Minibinder design against the GspG C-terminal domain-containing protein

The target was the type II secretion system protein GspG C-terminal domain-containing protein from Oceanidesulfovibrio indonesiensis.

Target sequence: MMQSFVTKLLALGLSLGLIAGNAEDIERFYHEVTAQTLYVVSAMDMRNIGMMLDYEYVRTGRYPDKSRFEDWMRKTFKENQSRELALDVWGTPWEYSTSAKGKTFRLVSAGPDTLHGTDDDLVYTGP

Starting binder sequence: SNDDDLFDKVVSKFASAFSKFNVSLVIIFLRAGVIEFEEVLKDAEDDDDDDAVNDARFVLDLLRELLRTFLKKKADDDDDDDDNN

Structure prediction before any mutation:
Amino acid sequence: MMQSFVTKLLALGLSLGLIAGNAEDIERFYHEVTAQTLYVVSAMDMRNIGMMLDYEYVRTGRYPDKSRFEDWMRKTFKENQSRELALDVWGTPWEYSTSAKGKTFRLVSAGPDTLHGTDDDLVYTGP
Amino acid sequence: SNDDDLFDKVVSKFASAFSKFNVSLVIIFLRAGVIEFEEVLKDAEDDDDDDAVNDARFVLDLLRELLRTFLKKKADDDDDDDDNN
């Protein structure tokens, strides 16, 4: 699903850039399609991680501690060879935290500038 | 909900990034995307793949919201052109 989705958006962006009829417009349009596709992919990854976090909460009564998050990610996504889910699509580790009693969580992608605390951040919270 | 905030952020980033291009080009891209992802959603539903359905719905909702935004922008631009001519 993820690879096919990304491939379809990129192919469409390239095709429309070529139809637009000049090299500067083609490059700029394709660049923006690529950049925005990565935002969508990061959002879908965050929703997937969040669903698994919610499942963990249902099973155990709390979200994993920050100190256990990396190990929890490896265990949870091991069968998918999903070491890429340890990082957002721009290669930056997720920022993850919980409330003191493990009853809420916050997951943050730094976005394309790879700097946490900027306007490019994507934030997902639960429950 | 947290999904709504994430959805709104992605819509906002997409709309901002594409506002600098010809609005008709963006609409053509978004319409083609909706058609593609309507088929992706149908295929996921036929396969009973709940994860694929959930992902396809997120993308389709996003593309439809963006299409609505840019169609409104085109309608506003056409009115301004008439006034300026």

All structures and binding outcomes here were predicted by a computer model, and none was measured.

The first step changed the binder's lysine 9 to histidine, phenylalanine 14 to methionine, lysine 20 to arginine and glutamate 36 to lysine. On the target, the lysines had formed salt bridges with Asp119 and Glu32 respectively, the phenylalanine had met Gln36, and the glutamate had grazed Lys8. Predicted stability was essentially unchanged, so the starting design remained the reference, the design on which each step was built. Both salt bridges disappeared, perhaps offset as the histidine bonded to the target's Asp121 backbone and the methionine reached its Val40.

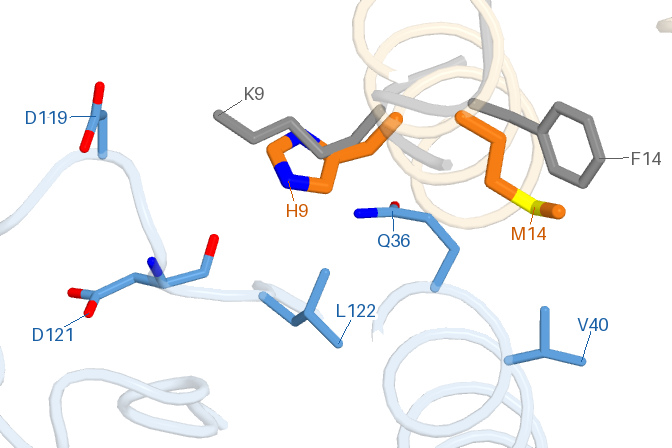
Lysine 9 to histidine and phenylalanine 14 to methionine, with old side chains gray, new ones orange, and target Gln36, Val40, Asp119, Asp121 and Leu122 blue. These views use one predicted model apiece and draw its polar contacts as dashes; the text follows the consensus of the predictions, so the two can differ.

Next came alanine 17 to valine, phenylalanine 37 to valine and valine 59 to isoleucine, at binder sites facing the target's Gln36, Phe5 with Leu9, and Phe5, respectively. The combination was predicted to destabilize the complex. The isoleucine shifted to target Val40 and Met44, while binder Val37 lost steady contact, probably being too short to cover that hydrophobic patch.

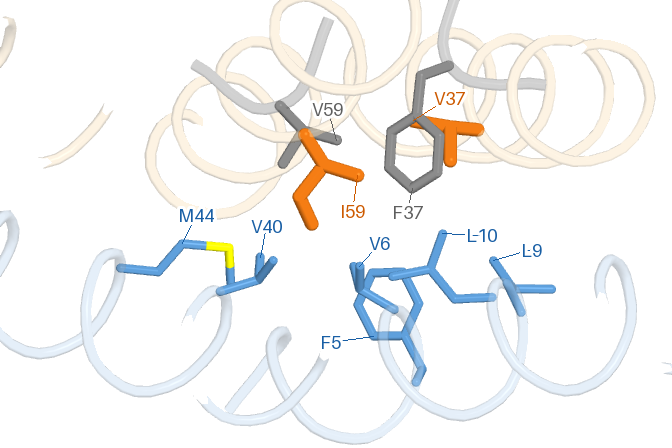
Valine 59 to isoleucine and phenylalanine 37 to valine, near target Phe5, Leu9, Val40 and Met44.

The third step combined aspartate 3 to glutamate, leucine 6 to glutamate and leucine 25 to proline. In the binder's first helix, Asp3 had bonded to target Arg47 and Tyr124, and Leu6 had nestled among Ala43, Met46, Arg47, Leu122 and Tyr124. Its Leu25 had touched target Ala20 and Phe29. Severe destabilization was predicted, with no reliable binding arrangement. Burying a charge or putting proline in a helix could each explain this.

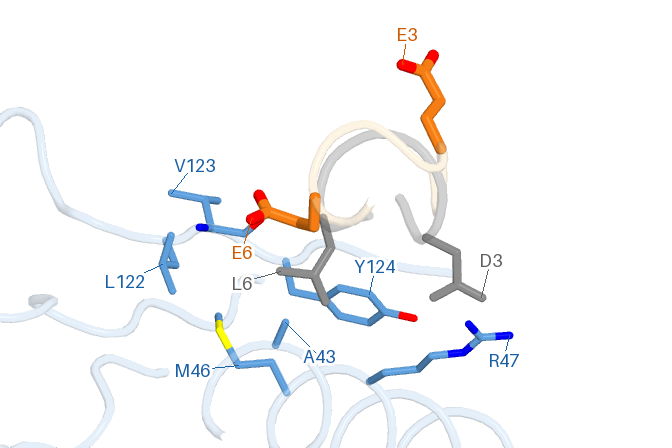
Leucine 6 to glutamate and aspartate 3 to glutamate, near target Ala43, Met46, Arg47, Leu122 and Tyr124.

Phenylalanine 14 to tyrosine, leucine 25 to methionine, phenylalanine 29 to leucine and phenylalanine 37 to tyrosine followed. The binder's Phe29 had lain among target Leu12, Gly13, Leu16, Phe29 and Val33, with the other sites facing Gln36, Ala20 and Phe29, and Phe5 and Leu9. These replacements were predicted to destabilize the complex greatly, leaving the binder's position uncertain. Leucine may have underfilled the space at 29, though it was not tested alone.

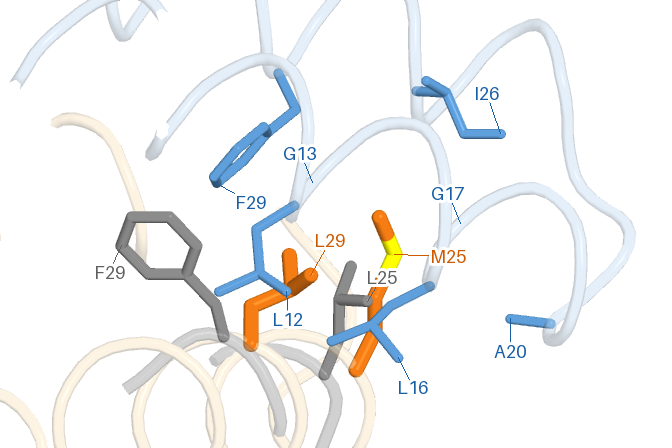
Phenylalanine 29 to leucine and leucine 25 to methionine, near target Leu12, Gly13, Leu16, Ala20 and Phe29.

In the binder's third helix, the next step changed asparagine 54 to tyrosine, phenylalanine 58 to aspartate and valine 59 to asparagine. The asparagine had hydrogen-bonded to target Arg47, the ring had covered Ala43, Met44 and Arg47, and the valine had touched Phe5. The model predicted a far less stable complex. The new tyrosine met target Met51 and the aspartate paired with Arg47, but a salt bridge was apparently poor compensation for lost nonpolar surface.

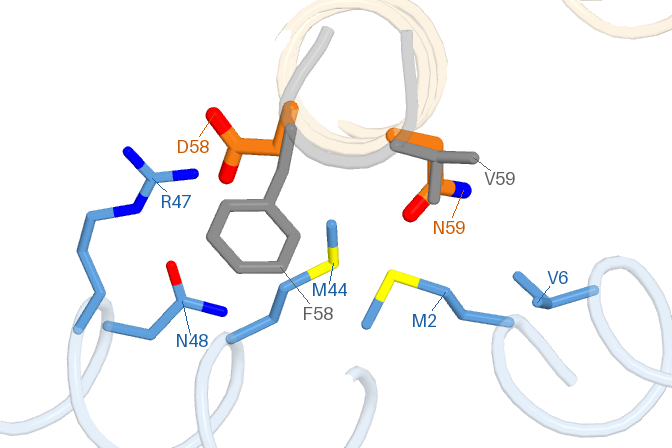
Phenylalanine 58 to aspartate and valine 59 to asparagine, with the old binder overlaid on the new pose near target Met44, Arg47 and Asn48.

The sixth step made leucine 6 to asparagine, phenylalanine 21 to leucine and phenylalanine 58 to histidine. Binder Leu6 and Phe58 had shared target Ala43 and Arg47, while Phe21, in a loop, had rested against Arg28, Phe29 and Glu32. The set was predicted to be strongly destabilizing. No dependable arrangement emerged, plausibly because each site became smaller or more polar.

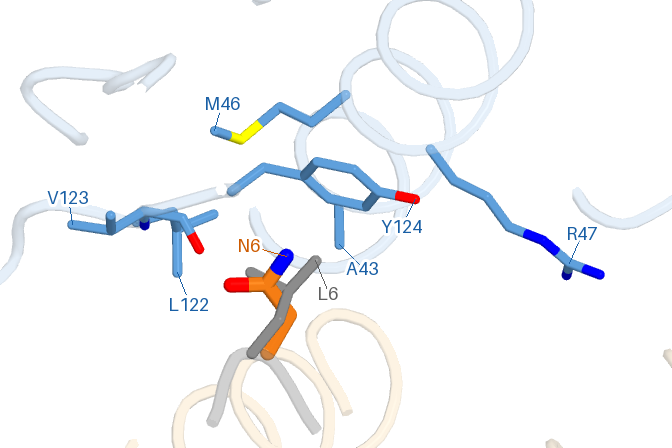
Leucine 6 to asparagine, near target Ala43, Met46, Arg47, Leu122 and Tyr124.

Then came leucine 6 to isoleucine, lysine 9 to tyrosine, glutamate 36 to aspartate and asparagine 54 to glutamine. The old residues had, respectively, filled the target's pocket by Leu122, paired with Asp119, brushed Lys8 and bonded to Arg47. Predicted stability fell. The isoleucine retained only Ala43 and Tyr124, suggesting that its branching fitted poorly. The tyrosine reached target Tyr39, but the binder's salt bridges to Asp119 and Asp120 vanished.

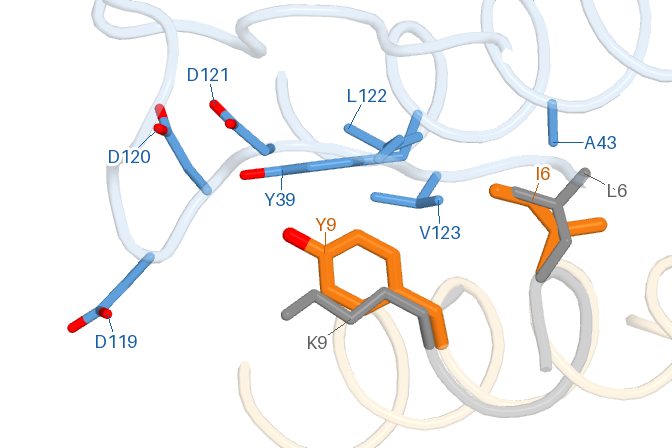
Leucine 6 to isoleucine and lysine 9 to tyrosine, near target Tyr39, Ala43, Asp119 and Leu122.

Leucine 6 to isoleucine recurred with lysine 9 to arginine and phenylalanine 21 to lysine. These sites had engaged the target's Leu122 pocket, Asp119, and the surface around Phe29. A large destabilization was predicted, and the binder could not be placed reliably. Since arginine preserved the charge at 9, the other replacements were likelier causes.

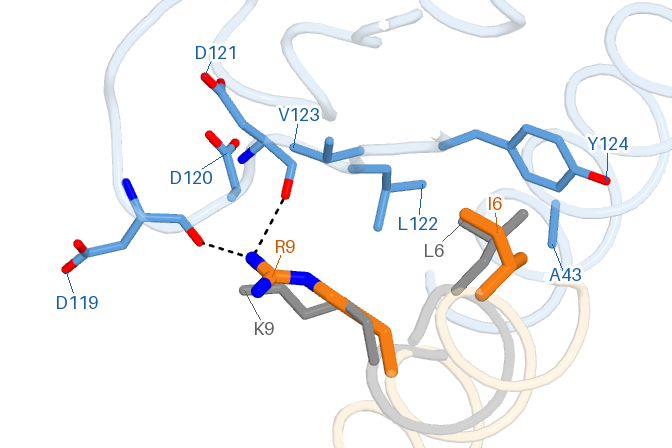
Leucine 6 to isoleucine and lysine 9 to arginine, near target Ala43, Asp119, Leu122 and Tyr124.

The ninth step changed phenylalanine 14 to threonine, aspartate 55 to asparagine and asparagine 85 to glutamine. The ring had leaned on target Gln36, the aspartate had touched Met44, and the terminal asparagine had no steady partner. Together they were predicted to stabilize the complex, and all were carried into a new reference. The threonine hydrogen-bonded to Gln36, and the neutral asparagine stayed against Met44. Either a better polar match or removal of charge beside methionine could have helped.

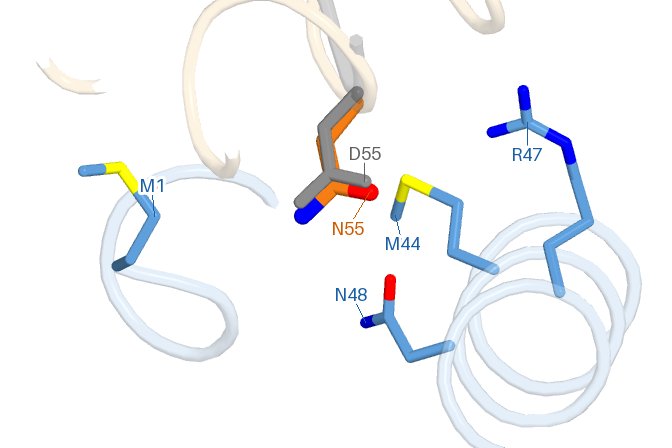
Aspartate 55 to asparagine, near target Met1, Met44, Arg47 and Asn48.

That design received serine 1 to valine, phenylalanine 21 to leucine, valine 40 to isoleucine and phenylalanine 58 to histidine. The serine had skimmed the target's C-terminus and the valine its Lys8, whereas the rings had lain against its Phe29 and Met44 respectively. The complex was predicted to be much less stable, with no trustworthy geometry. The same two ring replacements had appeared in step six, making them the main suspects.

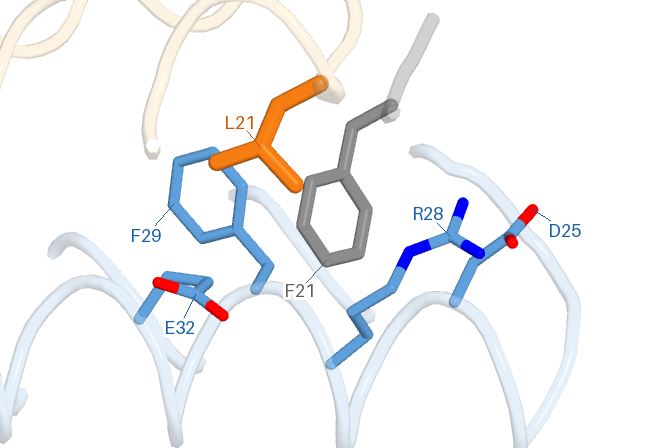
Phenylalanine 21 to leucine, near target Asp25, Arg28, Phe29 and Glu32.

Lysine 13 to histidine, alanine 17 to glycine, phenylalanine 29 to tyrosine and valine 40 to glutamate came next. On the target, the lysine had paired with Asp119 and Asp120, the alanine had touched Glu32 and Gln36, the ring had lain by Leu12 and Leu16, and the valine had grazed Lys8. This step was predicted to stabilize the complex and became the reference. The tyrosine kept the ring's contacts and added a hydrogen bond to the target's Leu9 backbone. The glutamate formed a salt bridge with Lys8, and the histidine bonded to Gln36. These bonds may have outweighed the lysine's lost salt bridges, though no replacement could be credited alone.

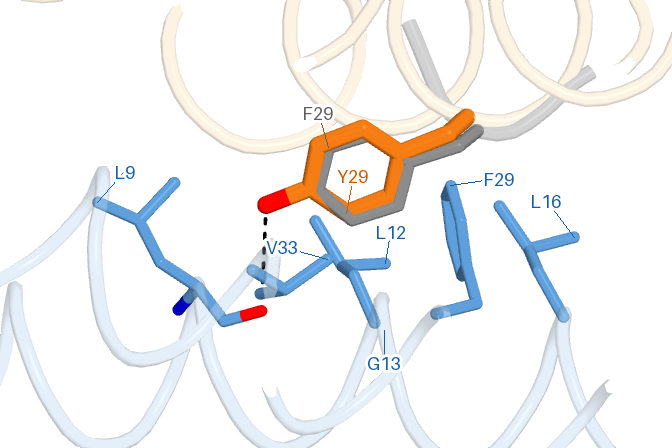
Phenylalanine 29 to tyrosine, near target Leu9, Leu12, Gly13, Leu16, Phe29 and Val33.

The twelfth step tried serine 1 to leucine, phenylalanine 21 to lysine and phenylalanine 37 to leucine. The serine had brushed target Thr125 and Pro127, and the rings had covered the patches around Phe29 and Phe5. Predicted stability dropped sharply. The lysine paired with target Asp25 but left the ring's site and approached the like-charged Arg28, a probable penalty. Binder Leu37 held only Phe5.

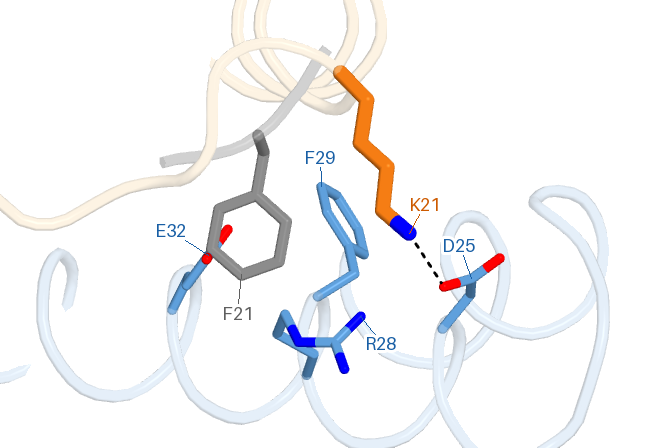
Phenylalanine 21 to lysine, near target Asp25, Arg28, Phe29 and Glu32.

Another step combined aspartate 3 to threonine, phenylalanine 21 to tyrosine, leucine 25 to glutamine and phenylalanine 37 to leucine. Their target partners had included Arg47 and Tyr124 for the aspartate, Phe29 for positions 21 and 25, and Phe5 and Leu9 for 37. Predicted stability held level, and the reference stayed. The threonine lost Arg47, but the tyrosine and glutamine bonded to the target backbone at Arg28 and Leu16. Leucine was tolerated at 37, which pointed to the lysine at 21 as the previous step's likelier problem.

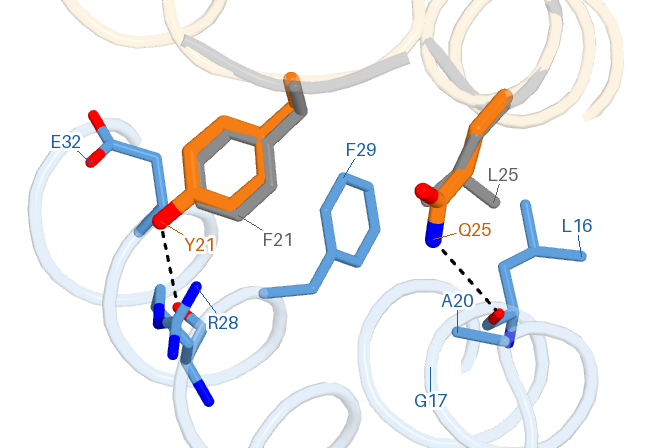
Phenylalanine 21 to tyrosine and leucine 25 to glutamine, near target Leu16, Arg28, Phe29 and Glu32.

Glutamate 36 to isoleucine, asparagine 54 to serine and leucine 62 to isoleucine followed. The glutamate had no steady partner, the asparagine had engaged target Arg47 and Met51, and the leucine had touched Val40. The model predicted neither stabilization nor destabilization. The serine kept the Arg47 bond and binder Ile62 kept Val40, so the roles were largely preserved, while Ile36 reached target Lys8 without evident benefit.

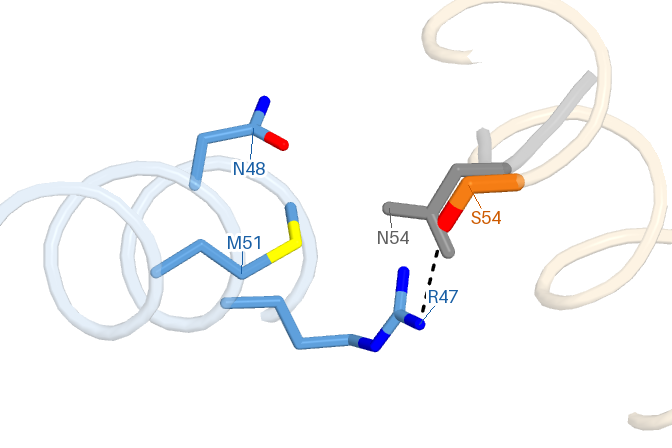
Asparagine 54 to serine, near target Arg47, Asn48 and Met51.

The fifteenth step made serine 1 to asparagine, histidine 13 to phenylalanine, tyrosine 29 to aspartate and alanine 52 to phenylalanine. These had met, respectively, the target's C-terminus, Gln36 and Tyr39, the pocket lined by Leu12 and Leu16, and Met1. The changes were predicted to destabilize the complex severely, and its geometry was unresolved. A short, charged aspartate in the tyrosine's hydrophobic pocket was the most plausible cause.

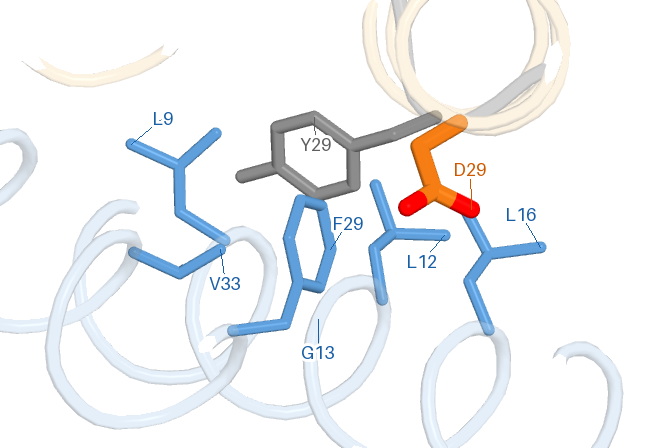
Tyrosine 29 to aspartate, with the variant overlaid on the earlier pose near target Leu9, Leu12, Leu16, Phe29 and Val33.

Next were asparagine 2 to valine, phenylalanine 21 to asparagine and phenylalanine 58 to glutamate. The asparagine had lightly touched the target's C-terminus, and the rings had covered Arg28, Phe29 and Glu32, and Ala43, Met44 and Arg47, respectively. The prediction was for heavy destabilization, without a credible bound structure. Polar, nonaromatic side chains presumably could not substitute for those broad ring faces.

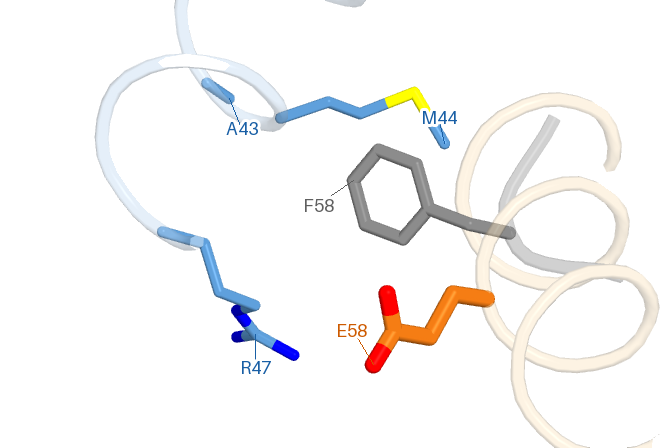
Phenylalanine 58 to glutamate, near target Ala43, Met44 and Arg47.

Phenylalanine 21 to histidine, glutamate 36 to isoleucine and phenylalanine 58 to tryptophan altered the same two ring sites and a position without steady target contact. Predicted stability was about the same, and nothing was carried forward. Both new rings kept their predecessors' partners, the histidine adding a hydrogen bond to target Glu32, and the isoleucine touched Lys8. Ring shape seemed to suffice at 21, whereas 58 appeared to need a large hydrophobic ring.

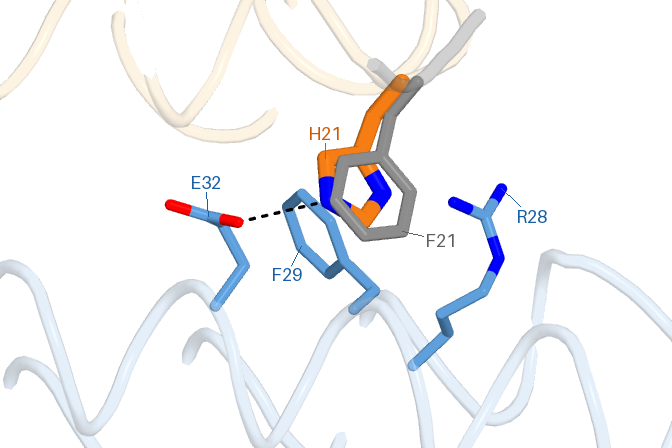
Phenylalanine 21 to histidine, near target Arg28, Phe29 and Glu32.

The eighteenth step changed serine 1 to histidine, leucine 25 to valine, glycine 33 to alanine and asparagine 55 to leucine. On the target, the serine had grazed Thr125 and Pro127, the leucine had touched Phe29, the glycine had skimmed Leu12, and the asparagine had met Phe5 and Met44. The set was predicted to destabilize the complex. The histidine gained hydrogen bonds to target Asp54, Tyr124 and Pro127, the valine kept Phe29, and the new leucine exchanged Phe5 for Met1. These contacts did not explain the decline.

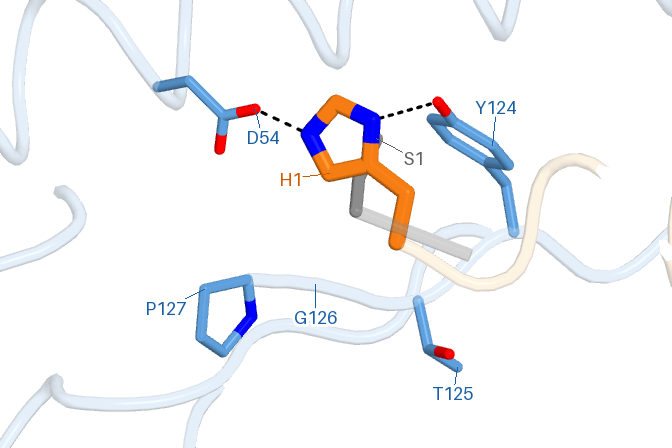
Serine 1 to histidine, near target Asp54, Tyr124, Thr125 and Pro127.

The best design was therefore the reference from step eleven, which also carried the replacements of step nine. It was predicted to form a far more stable complex than the starting binder, with a confidently modelled interface.

Final binder sequence: SNDDDLFDKVVSHTASGFSKFNVSLVIIYLRAGVIEFEEELKDAEDDDDDDAVNNARFVLDLLRELLRTFLKKKADDDDDDDDNQ

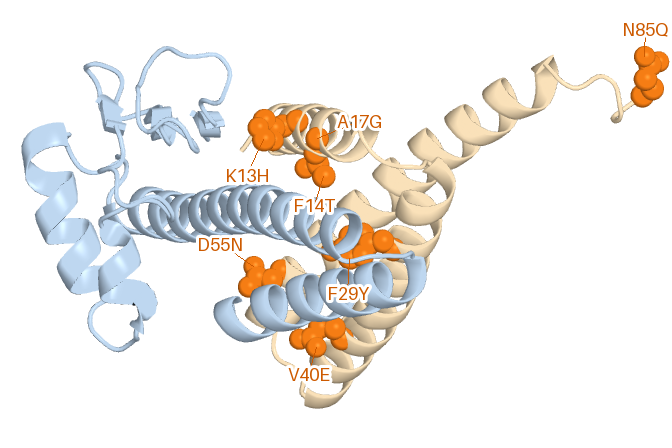
The whole final complex, with the target pale blue, the binder pale orange and side chains differing from the start as orange spheres.

Although replacements were always tested in groups, the predictions favored a binder anchored at positions 6, 21, 29 and 58. They favored leucine at 6, against the target's Ala43, Leu122 and Tyr124, and phenylalanine, tyrosine or histidine at 21, against Arg28, Phe29 and Glu32. At 29 the best design had tyrosine, filling a hydrophobic pocket while bonding to the target's Leu9 backbone, and at 58 phenylalanine or tryptophan suited Ala43, Met44 and Arg47. Position 37 accepted phenylalanine or leucine over the target's Phe5 and Leu9.

Around these anchors, the favored design placed hydrogen-bonding His13 and Thr14 by the target's Gln36, neutral Asn55 by its Met44, and Glu40 by its Lys8. The predictions argued against isoleucine or polar residues at 6, nonaromatic residues at 21 and 29, and acids or histidine at 58. Variants that traded an anchoring ring for a salt bridge were predicted to be much less stable.